The target is a metalloregulator, an ArsR/SmtB family transcription factor from Thermosulfurimonas, and the binder is an 82-residue minibinder.

Target sequence: MKRLTRRFKALGDGTRLSLLVLLSERPCCVCELAAALNLSQPTVTRHLQKLSDAGFVSAERHGFFQIYRLAPEDEEARRLLALTFEALKDDPAAEALREKLRRLEVGPPFLRKEVCGPCTGPEEKTLAEKEG
Starting binder sequence: QEREEFYRRRYRDKREFYEFVNMEIEHREFMIEATEGSGDSDYYRRQLRYWEEAREEFLREMRKEGPDFDVEAFWRDFERRR

Predicted structure:
Amino acid sequence: MKRLTRRFKALGDGTRLSLLVLLSERPCCVCELAAALNLSQPTVTRHLQKLSDAGFVSAERHGFFQIYRLAPEDEEARRLLALTFEALKDDPAAEALREKLRRLEVGPPFLRKEVCGPCTGPEEKTLAEKEG
Amino acid sequence: QEREEFYRRRYRDKREFYEFVNMEIEHREFMIEATEGSGDSDYYRRQLRYWEEAREEFLREMRKEGPDFDVEAFWRDFERRR
Repeated sequence: MKRLTRRFKALGDGTRLSLLVLLSERPCCVCELAAALNLSQPTVTRHLQKLSDAGFVSAERHGFFQIYRLAPEDEEARRLLALTFEALKDDPAAEALREKLRRLEVGPPFLRKEVCGPCTGPEEKTLAEKEG
Repeated sequence: QEREEFYRRRYRDKREFYEFVNMEIEHREFMIEATEGSGDSDYYRRQLRYWEEAREEFLREMRKEGPDFDVEAFWRDFERRR
């Protein structure tokens, strides 16, 4: 019961549903998600942590970039995500978010010319030093 | 010294590109399954084919060119053709 309550509480938020919609398009760094939602990166990170604690997303390190992706912990989380995406498949607000994300540069973070964020701790500082 | 840094960068770029493209493939594999029965899975199948082609070409060109393989040049050329 506690885990299912945590999962429904995590999904019961407009911002977190918007984050899941964006992540359904592709894995993203925090700066991309923040730009698409017009929110601060700390705010987006807080929401992502709630989704991660509920078992829906995870962060993966690719070089000096931290990338969030859909990563359901178990079958219950996977089915809840599937239900969420089915419920939002024709939602115009969800499609607008997908389009915003599609306009951003796509490709390996280390090849993108725009810095997605020295938005982050010591690893990001080291990356910025290498780039120059 | 510049030569050593050059090849370290080439190696790191190859590893990071391969990890990235696999992540993109895994995402589409997940979304195809998650959208099964809704019609949206065809969208993700087209994306999966794009990323699988990227991975196949990457591996082919990397093996062909060896240590001099330039990931950035490869990626720019791949994108341009799509």

Everything below, structures and outcomes alike, comes from computer models; nobody has checked any of it at the bench.

The first step is tyrosine 44 to serine. When this replacement is introduced into the current lead, here the starting design, predicted binding to the target is weakened. Tyr44 sits on the binder's second helix, where its side chain hydrogen-bonds to the backbone of the target's Ser24. Ser44 has no lasting contact with the target. A likely reason is size: serine is polar too, but much shorter than tyrosine. The starting design stays the lead.

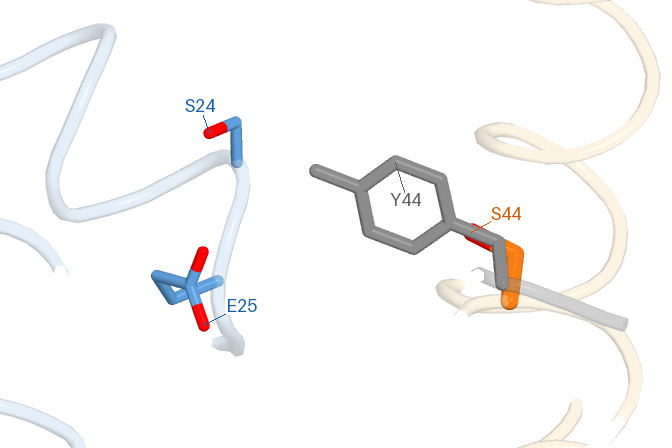
Close-up of tyrosine 44 to serine on the binder, with Ser24 and Glu25 of the target. Dashes in these pictures mark polar contacts in a single prediction; the text goes by what most predictions agree on, which may be fewer bonds.

Next comes histidine 27 to isoleucine. Once it is made, the binder is predicted to grip the target far more loosely than the current lead does. His27, on helix 1, hydrogen-bonds to the backbone of the target's Ser24 and Glu25 and rests against Ser24 through Pro27. With Ile27 the model finds no placement it can trust, so its contacts can't be read. Isoleucine's side chain can't hydrogen-bond, which probably costs something here. The lead is unchanged.

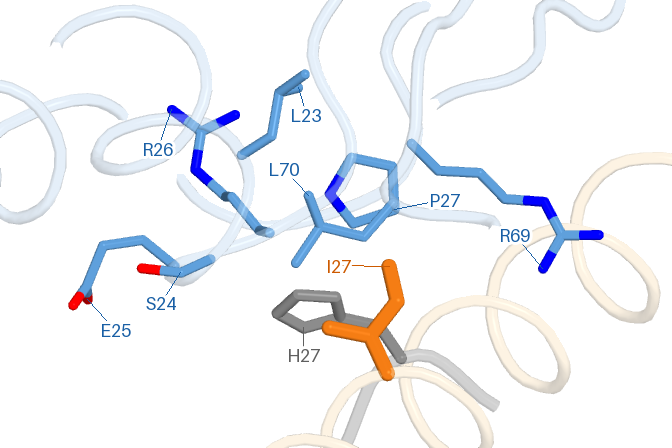
Close-up of histidine 27 to isoleucine on the binder, with Leu23, Ser24, Glu25, Arg26, Pro27, Arg69 and Leu70 of the target.

The same position is then changed from histidine 27 to asparagine. What happens to predicted binding is that it goes down. Asn27 still touches the target's Pro27, but both of histidine's backbone hydrogen bonds are gone, and so is the one from the binder's Tyr44 to Ser24. Binder residues Met23, Glu24 and Arg28 pick up contacts with Arg69, Pro27 and Arg26 respectively. Asparagine is polar but smaller than histidine, which may be why it falls short. This replacement isn't kept.

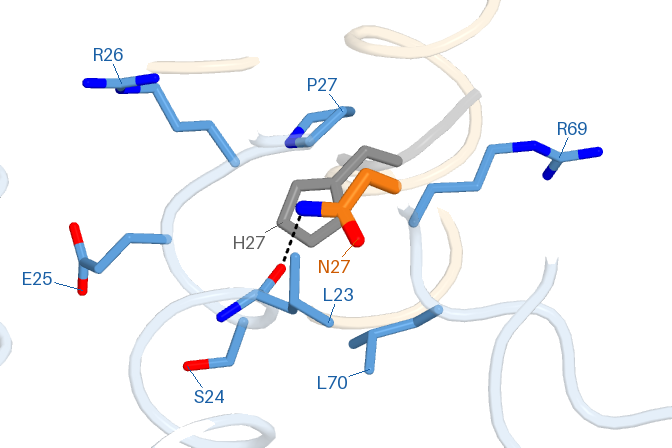
Close-up of histidine 27 to asparagine on the binder, with Leu23, Ser24, Glu25, Arg26, Pro27, Arg69 and Leu70 of the target.

Now glutamate 72 to tryptophan, on helix 3. Computed scoring against the target places it below the current lead. Glu72 lies against the target's Leu111; Trp72 keeps that contact and adds Lys113. Elsewhere on the binder, Phe17 and Val71 reach Leu111 and Met23 reaches Arg69. On paper that is more contact, not less, so the contact list doesn't explain the drop. The starting design remains the lead.

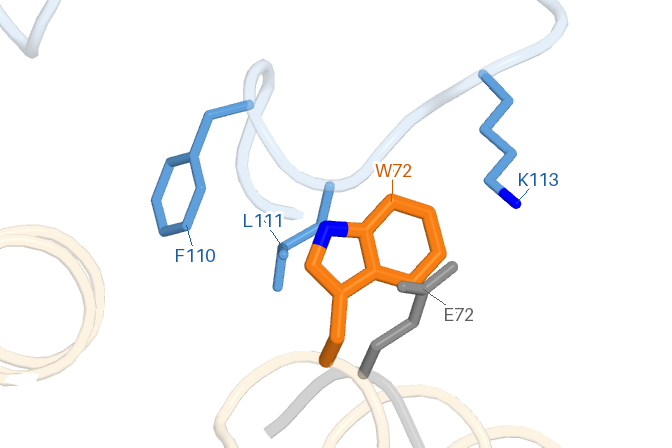
Close-up of glutamate 72 to tryptophan on the binder, with Phe110, Leu111 and Lys113 of the target.

The following step is arginine 28 to tyrosine, on helix 1. When it is introduced into the current lead, predicted binding is left essentially unchanged. Arg28 hydrogen-bonds to the backbone of the target's Glu25, and Tyr28 does the same. Around it, the binder's Phe17, Met23 and Tyr43 gain contacts with Leu111, Arg69 and Arg102, while Trp51 loses Val106. Both side chains are long and can hydrogen-bond, which plausibly makes them interchangeable here. The lead isn't replaced.

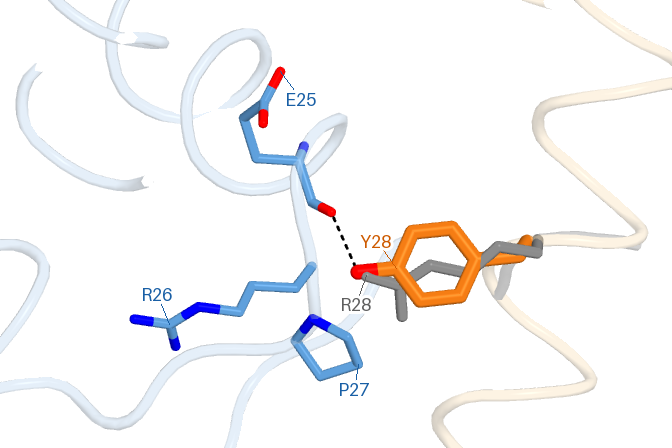
Close-up of arginine 28 to tyrosine on the binder, with Glu25, Arg26 and Pro27 of the target.

Then phenylalanine 20 to lysine. Once it is made, the binder is expected to grip the target far more loosely than the current lead does. Phe20, in helix 1, packs against the target's Gly107, Pro108 and Pro109. Lys20 leaves that stretch and only grazes Pro27, Ile67 and Phe110. The binder's Glu19 gains a hydrogen bond to His62, but Glu16 and Trp51 lose their contacts with Phe110 and Val106. Putting a charge where a greasy ring met prolines is the likely problem. The lead stays put.

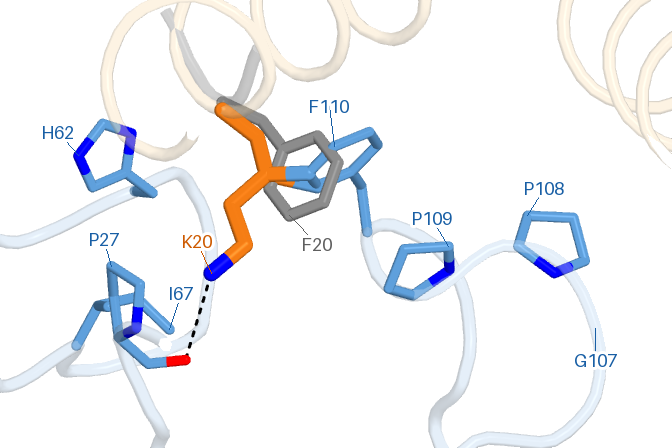
Close-up of phenylalanine 20 to lysine on the binder, with Pro27, His62, Ile67, Gly107, Pro108, Pro109 and Phe110 of the target.

Position 27 comes round again, as histidine 27 to lysine. What happens to predicted binding is that it goes down, and by a lot. The lead's His27 holds the backbone of the target's Ser24 and Glu25; for Lys27 the model offers no reliable placement, so there are no contacts to compare. Lysine brings a positive charge to a patch that includes the target's Arg26, and that may well hurt. The starting design is still the lead.

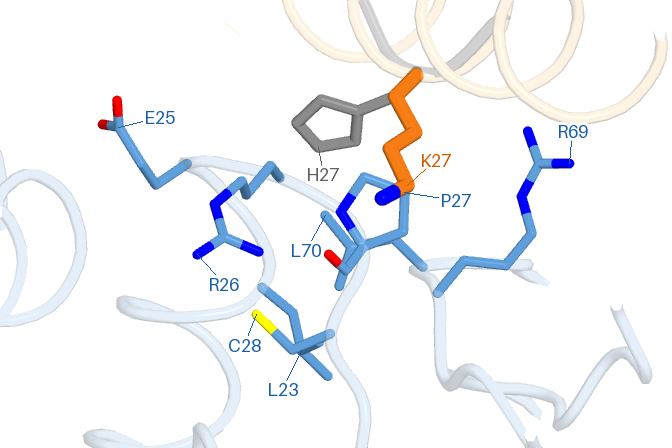
Close-up of histidine 27 to lysine, with the variant laid onto the earlier design's pose, and Leu23, Glu25, Arg26, Pro27, Cys28, Arg69 and Leu70 of the target.

Next, phenylalanine 30 to leucine. Computed scoring against the target places it above the current lead. Phe30, on helix 1, packs against the target's Leu70, Pro72 and Arg78. Leu30 keeps Leu70 and Pro72 and lets go of Arg78, while the binder's Met23 now also touches Arg69. Leucine is smaller but still greasy, so it plausibly suits the Leu70 and Pro72 pair, though the contacts don't show why it should beat phenylalanine. This replacement is carried forward, and the new lead has Leu30.

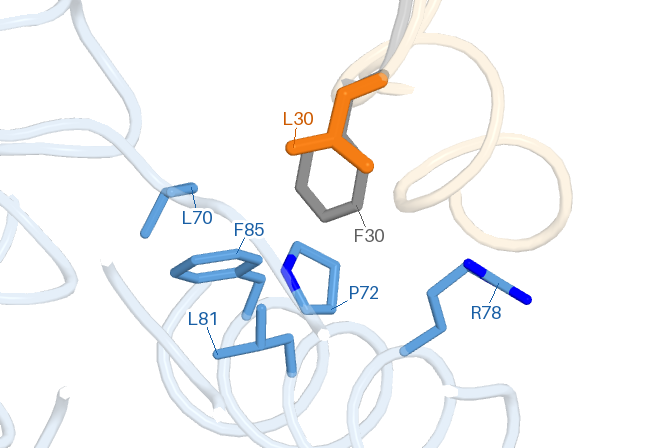
Close-up of phenylalanine 30 to leucine on the binder, with Leu70, Pro72, Arg78, Leu81 and Phe85 of the target.

On top of that comes glutamate 19 to glutamine, also on helix 1. When it is introduced into the current lead, predicted binding to the target is improved. Glu19 makes only a marginal contact with the target's His62. Gln19 packs properly against His62 and hydrogen-bonds to the backbone of Arg61. Glutamine is nearly the same size without the negative charge, so the gain probably comes from its amide. It is carried forward: the lead now has Gln19 and Leu30.

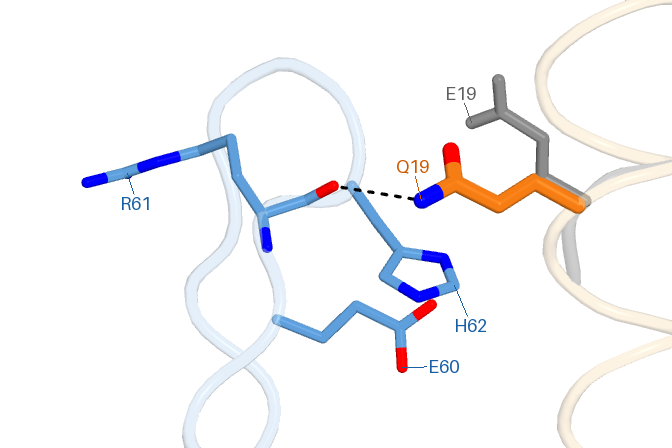
Close-up of glutamate 19 to glutamine on the binder, with Glu60, Arg61 and His62 of the target.

Position 20 is tried again, this time phenylalanine 20 to tryptophan. Once it is made, the binder is predicted to grip the target more loosely than the current lead does. Trp20 covers the same Gly107, Pro108 and Pro109 of the target as Phe20. But the binder's Gln19 loses both its hydrogen bond to Arg61 and its packing on His62, while Phe17 gains Leu111. Perhaps the bulkier ring disturbs its neighbors. The lead keeps Phe20.

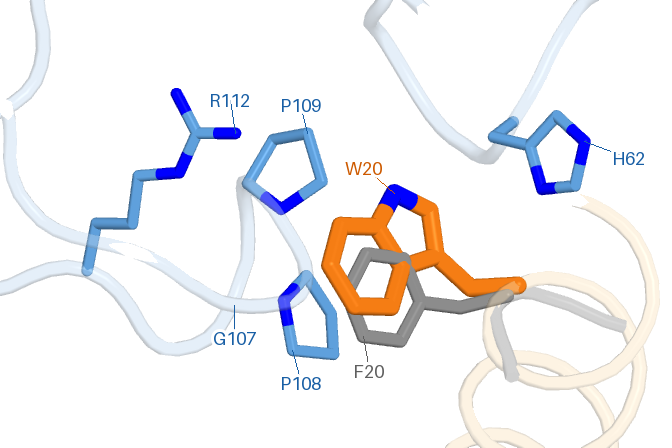
Close-up of phenylalanine 20 to tryptophan on the binder, with His62, Gly107, Pro108, Pro109 and Arg112 of the target.

The next replacement is phenylalanine 17 to arginine. What happens to modelled binding is that it goes down sharply. Phe17, on helix 1, packs against the target's Pro108; Arg17 shifts to Phe110. The binder's Asp13 and Glu16 lose their own contacts with Phe110, and Gln19 loses its hydrogen bond to Arg61. New touches from Glu24 to Pro27 and Trp75 to Phe110 evidently don't compensate. Swapping a greasy ring for a charged chain is the likely cause. The lead doesn't change.

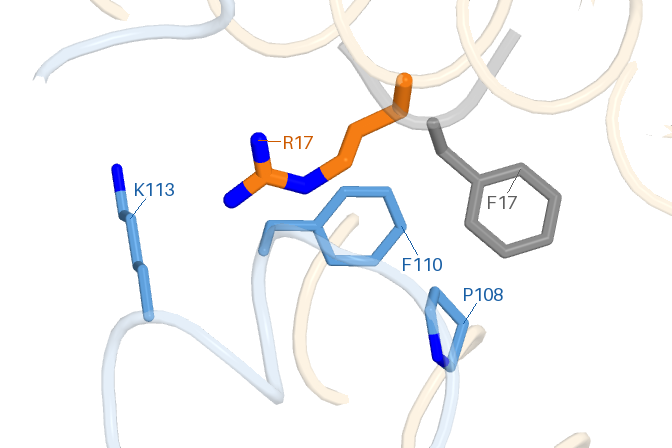
Close-up of phenylalanine 17 to arginine on the binder, with Pro108, Phe110 and Lys113 of the target.

Moving to helix 3, valine 71 to alanine. Computed scoring against the target places it below the current lead. Val71 has only slight contact with the target's Phe110 and Leu111, and Ala71 actually packs on both. What disappears is next door: the binder's Arg76 gives up its salt bridge with Glu105 and its hydrogen bond to the backbone of Leu111. Losing those polar contacts could account for the drop. Val71 stays in the lead.

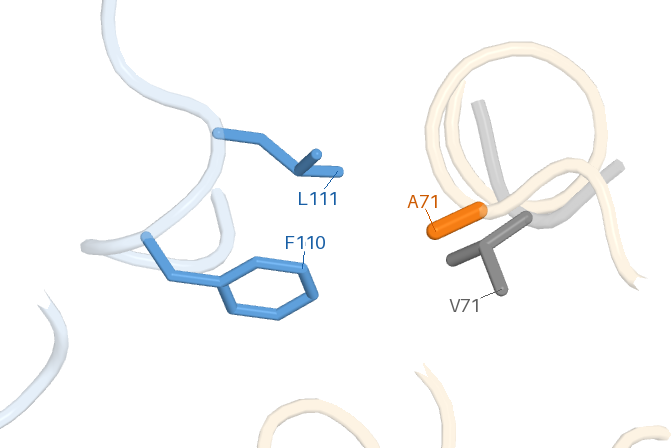
Close-up of valine 71 to alanine on the binder, with Phe110 and Leu111 of the target.

Back at position 27, histidine 27 to glutamine. When it is introduced into the current lead, predicted binding is weakened. Gln27 does hydrogen-bond to the target's backbone, but at Leu23 and Leu70 instead of Ser24 and Glu25, and it packs on Pro27 and Leu70. The binder's Glu24 and Arg28 gain Pro27 and Arg26. So a polar side chain with hydrogen bonds isn't enough by itself; histidine's ring may matter too. The lead keeps His27.

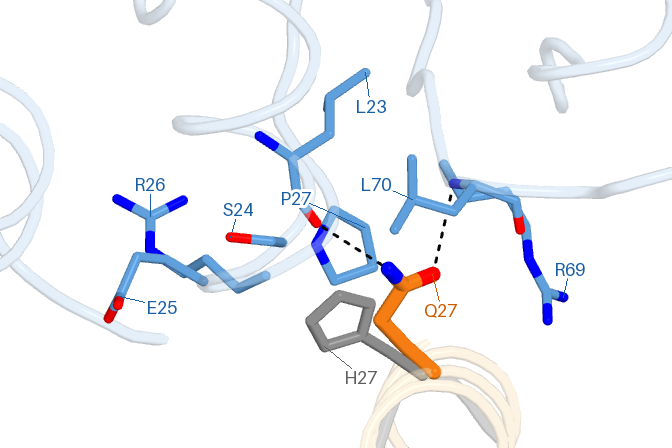
Close-up of histidine 27 to glutamine on the binder, with Leu23, Ser24, Glu25, Arg26, Pro27, Arg69 and Leu70 of the target.

Glutamate 26 to lysine follows. Once it is made, the binder is expected to grip the target far more loosely than the current lead does. Glu26, on helix 1, forms a salt bridge with the target's Arg69. Lys26 has no stable partner, and the binder's Arg76 also loses its contacts with Glu105 and Leu111. Reversing the charge sets positive against positive at Arg69, which probably explains much of this. The replacement is dropped.

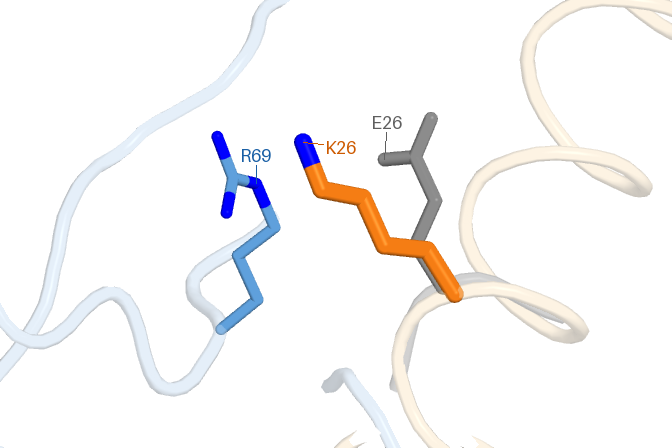
Close-up of glutamate 26 to lysine on the binder, with Arg69 of the target.

Arginine 28 to tyrosine now returns, on the improved lead. What happens to predicted binding is that it stays put, as before. Tyr28 again keeps the hydrogen bond to the backbone of the target's Glu25. The binder's Tyr43 trades its hydrogen bond with Arg102 for packing, and Tyr44 loses its bond to Ser24. Tyr28 seems able to do Arg28's job, and those side losses don't visibly cost anything. The lead keeps Arg28.

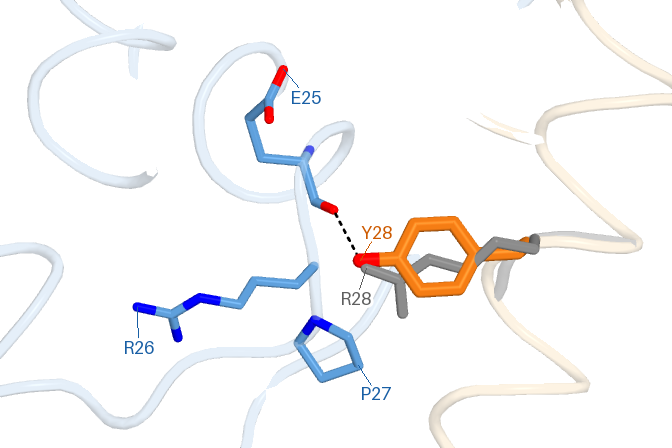
Close-up of arginine 28 to tyrosine on the binder in the later lead, with Glu25, Arg26 and Pro27 of the target.

Next is glutamate 16 to leucine, on helix 1. Computed scoring against the target places it level with the current lead. Glu16 packs on the target's Phe110; Leu16 keeps that and adds His62 and Gly63. The binder's Gln19 now hydrogen-bonds to Glu60 and His62, but Met23 loses Pro27 and His62. Gains and losses may simply cancel. The lead stays as it is.

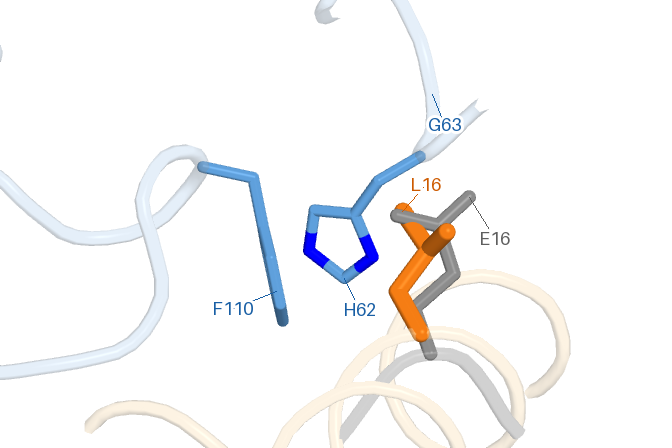
Close-up of glutamate 16 to leucine on the binder, with His62, Gly63 and Phe110 of the target.

Then glutamate 33 to aspartate, further along helix 1. When it is introduced into the current lead, predicted binding is left essentially unchanged. Glu33 is barely in reach of the target's Arg78, whereas Asp33 forms a salt bridge with it. The charge is the same and the chain shorter. Why the added salt bridge earns nothing isn't clear from the contacts. Glu33 remains.

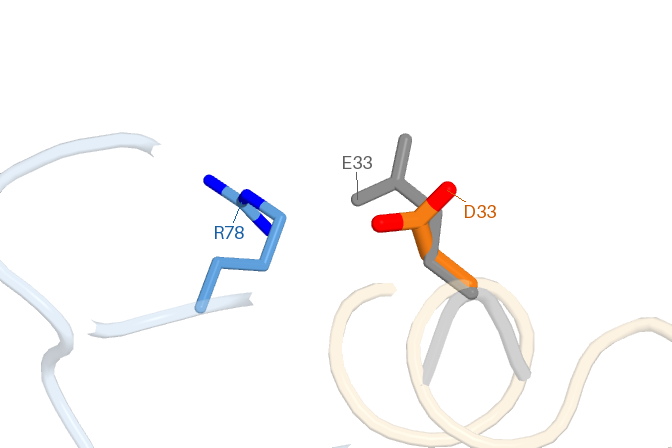
Close-up of glutamate 33 to aspartate on the binder, with Arg78 of the target.

Valine 71 to leucine revisits helix 3. Once it is made, the binder is predicted to grip the target more loosely than the current lead does. Leu71 packs on the target's Phe110 and Leu111, more firmly than Val71. Binder residues Glu16, Phe17 and Phe20 gain Gly63, Leu111 and Ile67, but Gln19 loses Arg61 and His62, and Glu72 loses Leu111. The extra bulk may push neighbors out of place. The lead is unchanged.

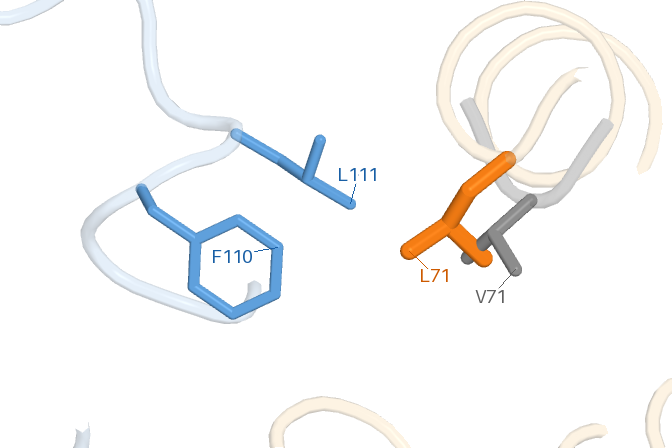
Close-up of valine 71 to leucine on the binder, with Phe110 and Leu111 of the target.

The overall best is therefore the starting design with two replacements, glutamate 19 to glutamine and phenylalanine 30 to leucine, and it is predicted to bind better than the start.

Final binder sequence: QEREEFYRRRYRDKREFYQFVNMEIEHRELMIEATEGSGDSDYYRRQLRYWEEAREEFLREMRKEGPDFDVEAFWRDFERRR

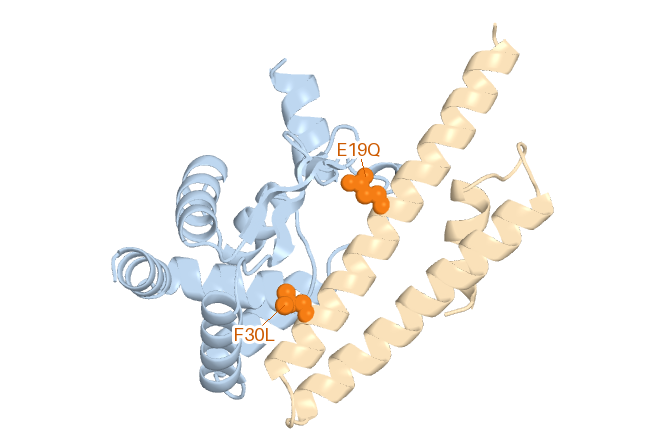
The whole final complex, target pale blue and binder pale orange, with the side chains that differ from the start as orange spheres.

So what does this target want? The predictions favor a first helix that carries most of the interface. Positions 17 and 20 want phenylalanine against the Pro108 region: a charged side chain costs a lot at either, and tryptophan at 20 also loses ground. Position 27 wants histidine; isoleucine, lysine, asparagine and glutamine all do worse, the first two by far. Position 26 wants a negative charge facing Arg69, so avoid lysine there. Position 30 favors leucine over phenylalanine beside Leu70 and Pro72, and position 19 favors neutral, polar glutamine near Arg61 and His62.

Some positions are forgiving: 28 accepts arginine or tyrosine, 16 glutamate or leucine, and 33 glutamate or aspartate. On helix 2, keep Tyr44 rather than serine, though its hydrogen bond alone may not be decisive, since that bond also vanishes in a variant that holds level. On helix 3, valine 71 does better than either alanine or leucine, and glutamate 72 better than tryptophan. Those cases carry a general warning: more contact with Phe110 and Leu111 doesn't guarantee a better prediction, especially when neighboring contacts shift.